The target is a YlxR family protein from Mesomycoplasma, possibly just one domain of it. The site is a highly charged helical surface, together with a neighbouring stretch of loop and strand near the N-terminus.

Target sequence: MKNNKSYSRKCIFTGEILEIDKLLRFTKNKSNIVIFDKDKNLQGRGSYLKNDFEIVTKALDKKSFNRSFKMNISKENYEELRKEVILFYGKN

The binder is an antibody Fv, which starts as: VH: QVQLVQSGAELKKPGASVKLSCKASGYTFTDFYISWVKQATGQGLEWIGEIFPDTGRTYYNEKFKGRATLTADKSTSTAYMELRSLRSEDSAVYFCARGDDFNYFDIWGTGTTVTVSS VL: DIQMTQSPSSLSASVGDRVTITCKASDHINSKLAWYQQKPGQAPRLLISGASTLQTGVPSRFSGSGTGKDYTLTISSLQPEDFATYYCQQVLTTPYTFGGGTKVEIK

In silico complex, binder last:
């Protein structure tokens, strides 16, 4: 039985269409906080970034979720996401 | 008007260091990456690295890693590139350029000529 | 690193000619490609972003096309002011590598 969760999404920073296993997922909760959905199991509308430390870091620098979630995301939220991304990639 | 103004020509001896400046005006300096590009006489363009002034985050071409240092001063809207342990092959024109939201270099400085001679 | 191979390295053409310059990436770059014009003694000027998006103030005789690894800059009717060197650049991932350049000389 083939896994039917094999699908593609667009990276909001590069515009590349990639299979889901090559992407990181971020979602916005009901308090308008963007959450790094490491396991891809949280509810809500997702925004996706290519699973690449440089791409993700640049997307956070450029505040890319403001456009994809159509709101101003706080500086504190971006700082927390940066910390989580650094931990996620944590090693060389 | 959006512009990048670069420092004047430099004459250096091998082994010395040089620090080039790139002053931005007409836009929000902290919103855009600044890249540095080398062009030796009669040669093509070579990307050195970039800095995001808001965070100080840098990315370097491996060829220049360890010799080039990129910094930015938010209070003066000025980006800097320091190139250490100069050699004759470092003689070139060095440009700064602004990367737009999609990393295209939409604004370029006028370039700074560095001459390294013994 | 993504290498950019640009051809030809130089060409001579007459005013009014159609000129085509090609750029091939060593890996797919998803149209994250720029074209620059550089005249002697000047900084490069961005002509085209996103492989095909003409920048403000750039004459409509310039156009860009391509996808994947293969990209083309076309000048539909060469003018005397188009004497310059042209560079492609990929901006998908660092290092943001340039093609080797194409020098366009007017006969």
């Amino acid at each position: 039985m083939k896994n039917n969760k094999s699908y593609s999404r667009k990276c909001i920073f590069t515009g590349e269409i990639l299979e889901i296993d090559k992407l990181l997922r971020f979602t916005k909760n009901k308090s308008n906080i963007v959450i790094f959905d490491k396991d891809k199991n949280l509810q809500g509308r997702g925004s996706y970034l290519k699973n690449d430390f440089e791409i993700v870091t640049k997307a956070l620098d450029k505040k890319s979720f403001n456009r994809s979630f159509k709101m101003n995301i706080s500086k504190e939220n971006y700082e927390e996401l940066r910390k989580e991304v650094i931990l996620f990639y944590g090693k060389n | 008007q959006v512009q990048l103004v670069q420092s004047g020509a430099e004459l250096k001896k091998p082994g010395a260091s040089v620090k080039l400046s790139c002053k931005a005006s007409g836009y929000t300096f902290t919103d855009f990456y600044i890249s540095w590009v080398k062009q030796a006489t009669g040669q093509g363009l070579e990307w050195i690295g970039e800095i995001f002034p808001d965070t100080g985050r840098t990315y370097y071409n491996e060829k220049f890693k360890g010799r080039a240092t990129l910094t930015a001063d938010k209070s003066t809207s000025t980006a800097y590139m320091e190139l250490r342990s100069l050699r004759s092959e470092d003689s070139a024109v060095y440009f700064c350029a602004r990367g737009d939201d999609f990393n295209y270099f939409d604004i370029w400085g006028t370039g700074t000529t560095v001459t390294v001679s013994s | 690193d993504i290498q950019m191979t640009q051809s030809p390295s130089s060409l001579s053409a007459s005013v009014g000619d159609r000129v085509t310059i090609t750029c091939k990436a060593s890996d797919h770059i998803n149209s994250k490609l720029a074209w620059y014009q550089q005249k002697p003694g000047q900084a490069p000027r961005l002509l085209i972003s996103g492989a095909s998006t003409l920048q403000t103030g750039v004459p409509s005789r310039f156009s860009g096309s391509g996808t994947g690894k293969d990209y083309t800059l076309t000048i539909s009717s060469l003018q005397p002011e188009d004497f310059a060197t042209y560079y492609c650049q990929q901006v998908l991932t660092t290092p943001y590598t340039f093609g080797g350049g194409t020098k366009v000389e007017i006969k």

Numbering is sequential along each chain shown. Every structure and outcome here is a computed view of the interface, and none comes from the bench.

At the start, the heavy chain covers the target's helical residues E54, T57, K58, D61 and K62. The light chain shares target E54 and K58 and also reaches across to target T14, G15 and E16. Each mutant is built on, and compared with, the best design so far, which we call the working design.

We begin with heavy-chain D54F, in CDR-H2, where the aspartate has no persistent contact with the target. The D54F variant is predicted to bind worse and is dropped. It has no reliable pose, so contacts cannot explain the loss. A large hydrophobic ring may simply be a poor replacement for a small polar residue in this loop.

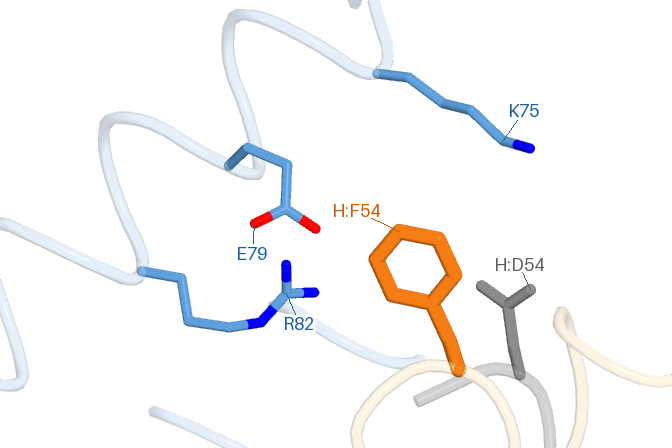
Heavy-chain D54F is shown with target K75, E79 and R82, with the old side chain in gray, the new one in orange and target residues in blue. Only one of the repeated predictions is pictured each time, with dashes for its possible hydrogen bonds; the text follows the consensus of the predictions, so the two can differ.

Light-chain S31K+K32R changes adjacent positions in CDR-L1. The serine makes no lasting contact, and the lysine only grazes target F13 and T14. The predicted binding outlook is strongly positive, and this mutant becomes the working design. Light-chain R32 now hydrogen-bonds to the backbone of target F13 and T14 and rests against T14, while light-chain K31 finds no regular partner. Elsewhere, heavy-chain Y33 settles against target D61, and target R67 gains a salt bridge from heavy-chain D101 and packing from heavy-chain F102. The arginine is the likelier contributor, since its broad guanidinium group suits exposed backbone carbonyls, but the substitutions are not tested separately.

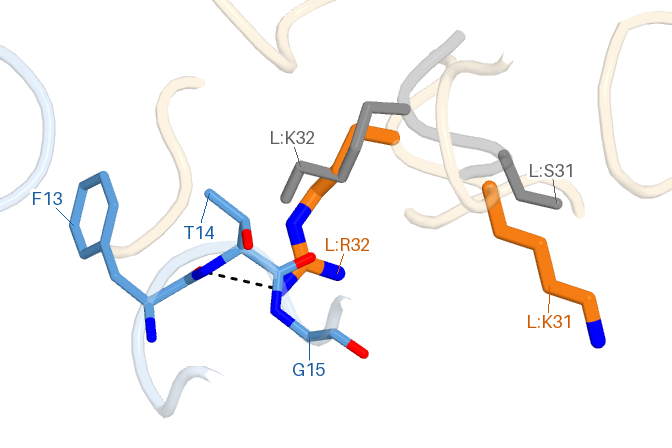
Light-chain S31K+K32R is shown with target F13, T14 and G15.

The next mutant is heavy-chain F52S + light-chain Y96F. The CDR-H2 phenylalanine lies against target D61, and the CDR-L3 tyrosine hydrogen-bonds to target K58. The computed outcome is a large loss of binding, and the working design stands. The mutant cannot be placed on the target with any certainty. One substitution removes a packing ring and the other a hydrogen-bonding hydroxyl, so either or both could be responsible.

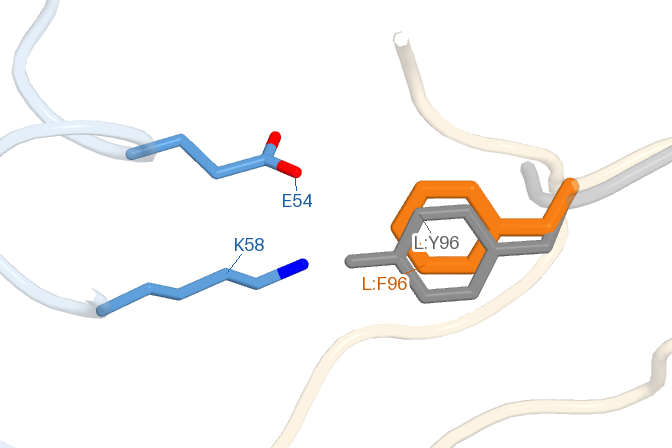
Light-chain Y96F is shown with target E54 and K58, with the mutant laid onto the earlier design's pose.

Heavy-chain F32Y adds a hydroxyl to a CDR-H1 ring that just brushes target K62. The prediction is a probable wash, so the phenylalanine stays. The tyrosine makes the same glancing contact, which suggests that its hydroxyl finds nothing useful at this edge of the interface.

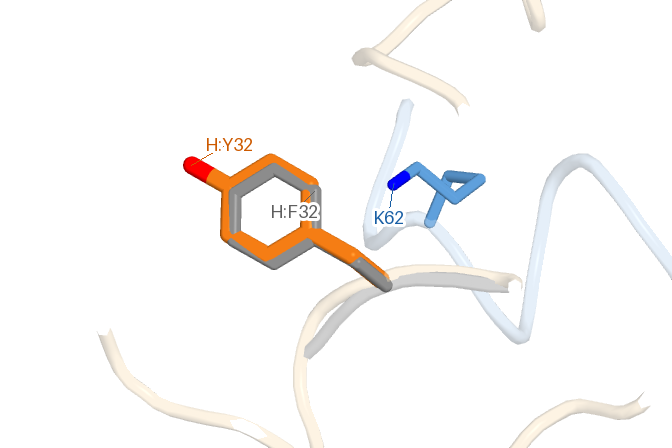
Heavy-chain F32Y is shown with target K62.

Heavy-chain T55D replaces a CDR-H2 threonine in marginal contact with target D61. This variant is expected to bind far worse and is discarded. No dependable pose emerges, but charge repulsion is a reasonable guess: the new carboxylate would sit near target D61 and immediately beside heavy-chain D54.

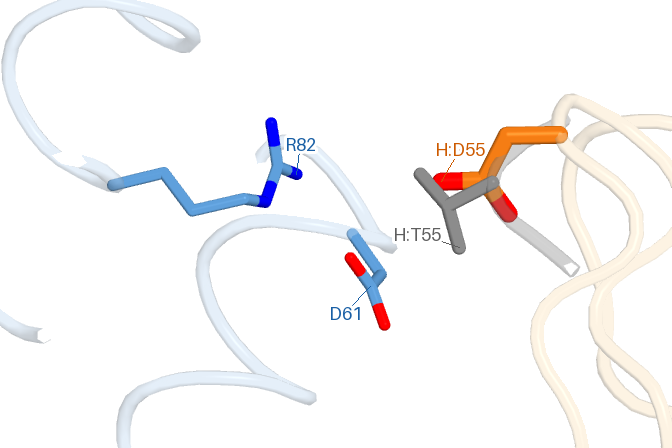
Heavy-chain T55D is shown with target D61 and R82.

Heavy-chain F32V + light-chain R32S shortens a side chain in each domain. The phenylalanine skims target K62, while the arginine holds the backbone of target F13 and T14. The computed outlook for binding is strongly negative, and neither substitution is kept. The pose is too uncertain to read, but serine probably cannot reach the backbone as arginine does. That fits an important role for the arginine, although the valine may also contribute to the loss.

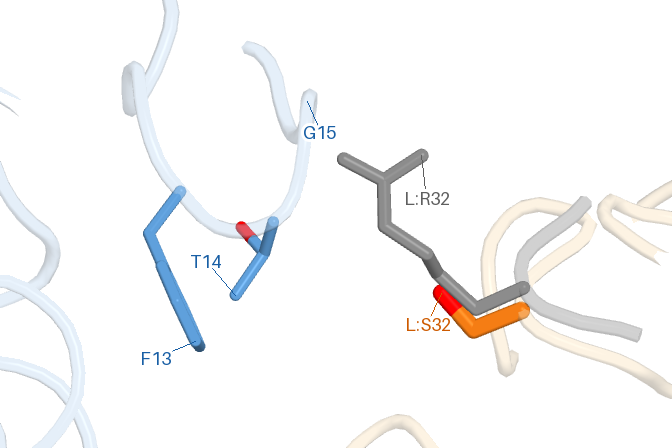
Light-chain R32S is shown with target F13, T14 and G15.

Heavy-chain F32Y+F52Y puts hydroxyls on the ring that brushes target K62 and on the ring that lies against target D61. The predicted outcome is a loss of binding, so the working design is unchanged. Heavy-chain Y32 remains at the fringe of target K62, while heavy-chain Y52 keeps its packing and adds a hydrogen bond to the backbone of target D61. Since F32Y alone is neutral, suspicion falls on F52Y despite that new bond.

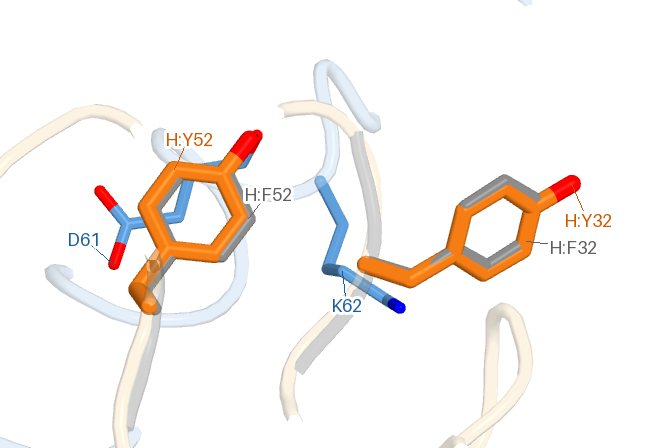
Heavy-chain F32Y+F52Y is shown with target D61 and K62.

Now take heavy-chain Y33F + light-chain L92K. The CDR-H1 tyrosine sits against target K58, D61 and K62 and hydrogen-bonds to D61, and the CDR-L3 leucine covers target T14 and E16. The modelled effect on binding is probably a wash, and the pair is not carried forward.

The contacts nevertheless shift considerably. Heavy-chain F33 retains only the packing against target K58, and light-chain K92 merely grazes target K50. Heavy-chain F102 leaves target R67, and light-chain N30 loses its hydrogen bonds to the backbone of target T14 and G15. In exchange, heavy-chain F52 meets target K62, heavy-chain T55 meets target D61, and heavy-chain D54 forms a salt bridge with target K63. The gains in CDR-H2 seem to offset the losses, so a neutral result need not mean that the original residues do nothing.

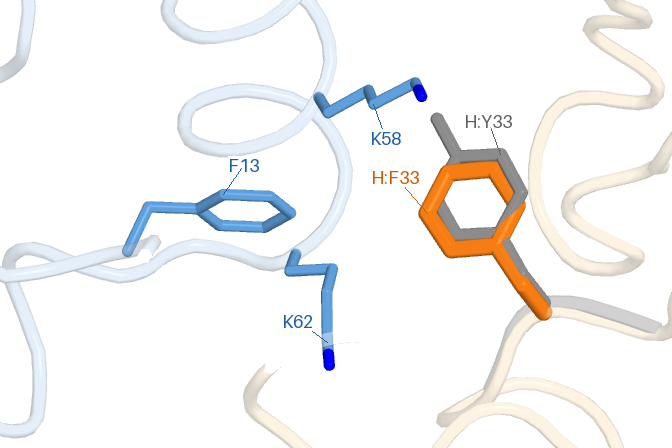
Heavy-chain Y33F is shown with target F13, K58 and K62, with the old binder laid onto the new pose.

Heavy-chain F52Y is then made alone, changing only the ring that rests on target D61. The variant is predicted to bind far worse and is dropped. Once again the tyrosine lies against target D61 and hydrogen-bonds to its backbone. These contacts explain neither the loss and its size nor why it is milder alongside heavy-chain F32Y. Perhaps the hydroxyl costs more to desolvate or accommodate than its hydrogen bond returns.

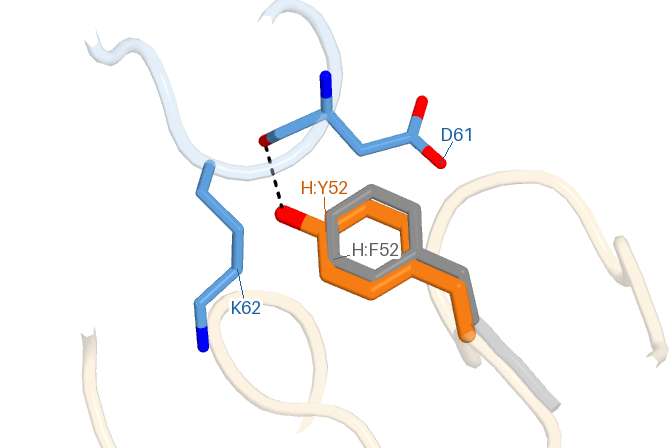
Heavy-chain F52Y is shown with target D61 and K62.

Heavy-chain T55S + light-chain T94S removes a methyl group from each threonine. The first lightly touches target D61. The second, in CDR-L3, presses against target E54 and hydrogen-bonds to it through both backbone and side chain. The predicted binding outlook is positive, and both substitutions enter the working design. Heavy-chain S55 has no persistent target contact, and light-chain S94 keeps just the side-chain hydrogen bond to target E54. The contacts thin out, so they do not account for the gain. Smaller side chains may fit more easily beside these carboxylates, but we cannot say which substitution matters.

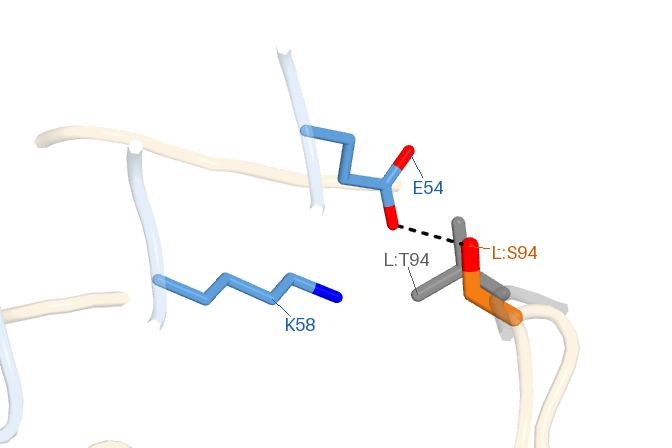
Light-chain T94S is shown with target E54 and K58.

Heavy-chain G99E introduces a side chain in CDR-H3, where the glycine scarcely meets target K62. The computed outcome is a gain in binding, and the glutamate joins the working design. It forms salt bridges with target K58 and K62. These lysines lie about a helical turn apart on the same face, so a carboxylate between them plausibly complements a concentrated patch of positive charge.

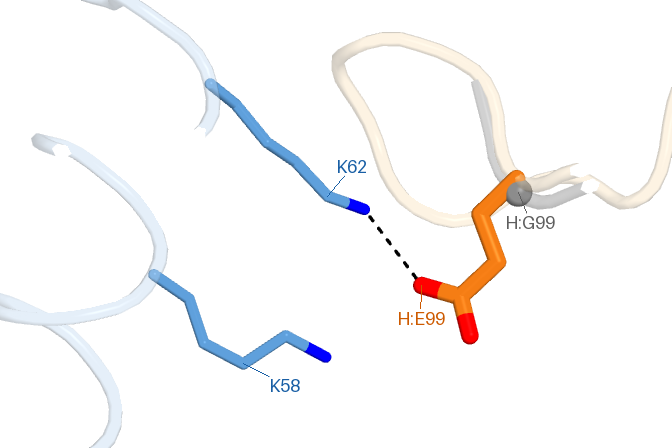
Heavy-chain G99E is shown with target K58 and K62.

In heavy-chain Y59K + light-chain L92F, the outgoing CDR-H2 tyrosine lies across target E54 and K58, and the leucine across target T14 and E16. The prediction is a probable impairment, and the mutant is set aside. Heavy-chain K59 makes a salt bridge with target E54 but loses the ring's packing, while light-chain F92 contacts target E16 and no longer T14. Lost packing may outweigh the new charge pair, though the cost cannot be assigned to either position.

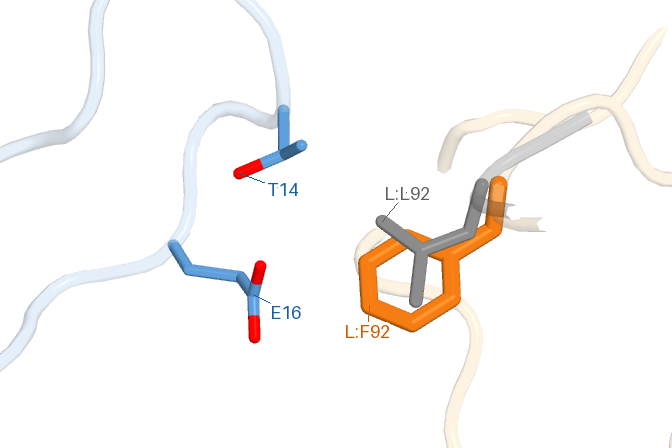
Light-chain L92F is shown with target T14 and E16.

Heavy-chain E50L replaces a CDR-H2 glutamate that pairs with target K58 but also sits close to the like charge of target E54. The E50L variant is expected to bind far worse, so the glutamate stays. Leucine hardly reaches target K58, and the network around target K62 rearranges. That lysine loses its salt bridge to heavy-chain E99 and its hydrogen bonds to heavy-chain N103 and the heavy-chain D100 backbone. It turns instead to heavy-chain D101 and the heavy-chain D31 backbone, while heavy-chain R57 comes against target R82. The glutamate's salt bridge appears to be worth more than relief from repulsion, and it may help hold the neighbouring contacts in register.

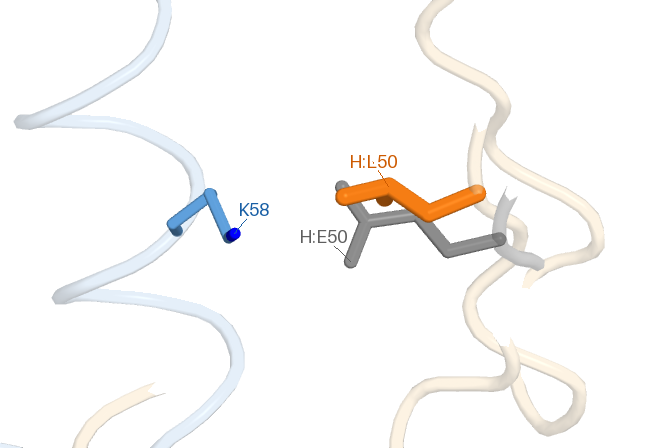
Heavy-chain E50L is shown with target K58.

Heavy-chain E99M exchanges the glutamate bridging target K58 and K62 for an uncharged side chain of similar length. The modelled outcome is a loss of binding, and the substitution is not kept. Methionine makes only a glancing contact with target K62. With both glycine and methionine falling short of glutamate, the benefit here most likely comes from charge rather than from filling space.

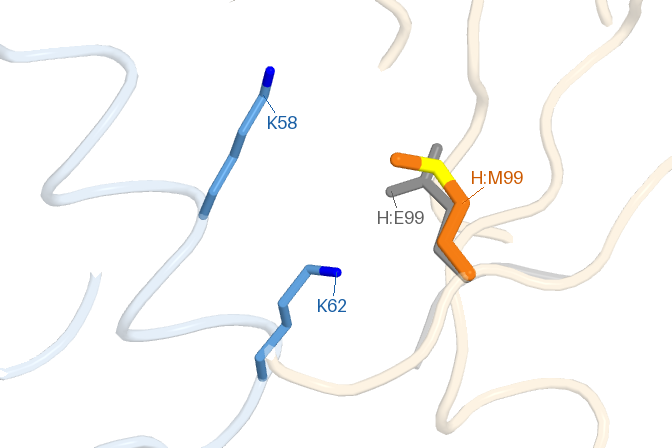
Heavy-chain E99M is shown with target K58 and K62.

Light-chain Y96N puts a short amide in place of the tyrosine that hydrogen-bonds to target K58. Predicted binding is probably impaired, and the tyrosine is retained. The asparagine has no lasting contact with the target. It can form hydrogen bonds, but presumably lacks the reach that the ring gives the tyrosine's hydroxyl.

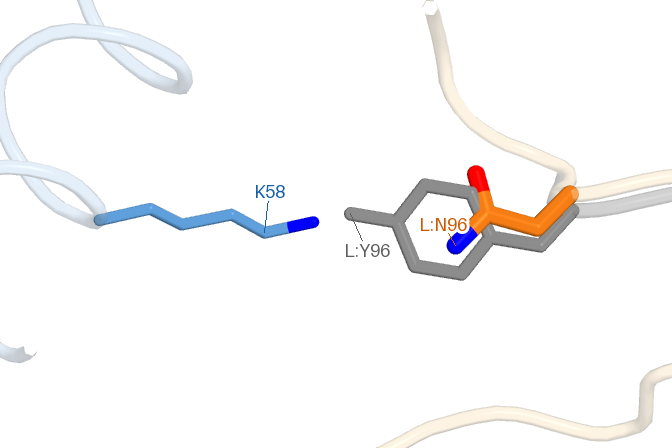
Light-chain Y96N is shown with target K58.

The best design overall carries heavy-chain T55S+G99E and light-chain S31K+K32R+T94S. It is predicted to bind far better than the starting antibody, and its interface is modelled with confidence.

Final sequence: VH: QVQLVQSGAELKKPGASVKLSCKASGYTFTDFYISWVKQATGQGLEWIGEIFPDSGRTYYNEKFKGRATLTADKSTSTAYMELRSLRSEDSAVYFCAREDDFNYFDIWGTGTTVTVSS VL: DIQMTQSPSSLSASVGDRVTITCKASDHINKRLAWYQQKPGQAPRLLISGASTLQTGVPSRFSGSGTGKDYTLTISSLQPEDFATYYCQQVLTSPYTFGGGTKVEIK

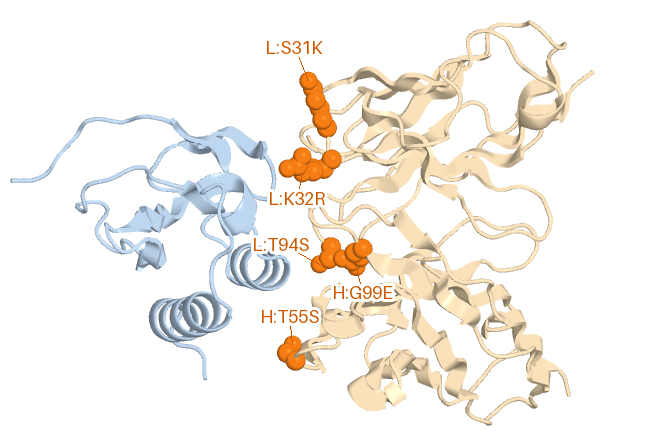
The whole final complex is shown with the target in pale blue, the binder in pale orange and the side chains that differ from the start as orange spheres.

Against this target, the predictions favor carboxylates facing target K58 and K62. Heavy-chain E50 and E99 supply them, supported by the long hydrogen-bonding side chain of light-chain Y96, and single substitutions argue for keeping each. Heavy-chain N103 and the heavy-chain D100 backbone also hold target K62, and heavy-chain D101 and F102 engage target R67, though these positions are untested. At the target's F13 and T14, the predictions favor a long donor that reaches the backbone, as light-chain R32 does in the company of light-chain K31.

Around target D61, the preferred arrangement is a plain phenylalanine at heavy-chain 52, alongside the salt bridge from heavy-chain R57. Heavy-chain Y33 and Y59 provide aromatic packing along the helix, light-chain L92 covers target T14 and E16, and serines are favored as a pair at heavy-chain 55 and light-chain 94. The predictions discourage replacing the central glutamates with hydrophobic residues, shortening light-chain Y96 or, probably, R32, and placing tyrosine at heavy-chain 52, phenylalanine at heavy-chain 54 or aspartate at heavy-chain 55.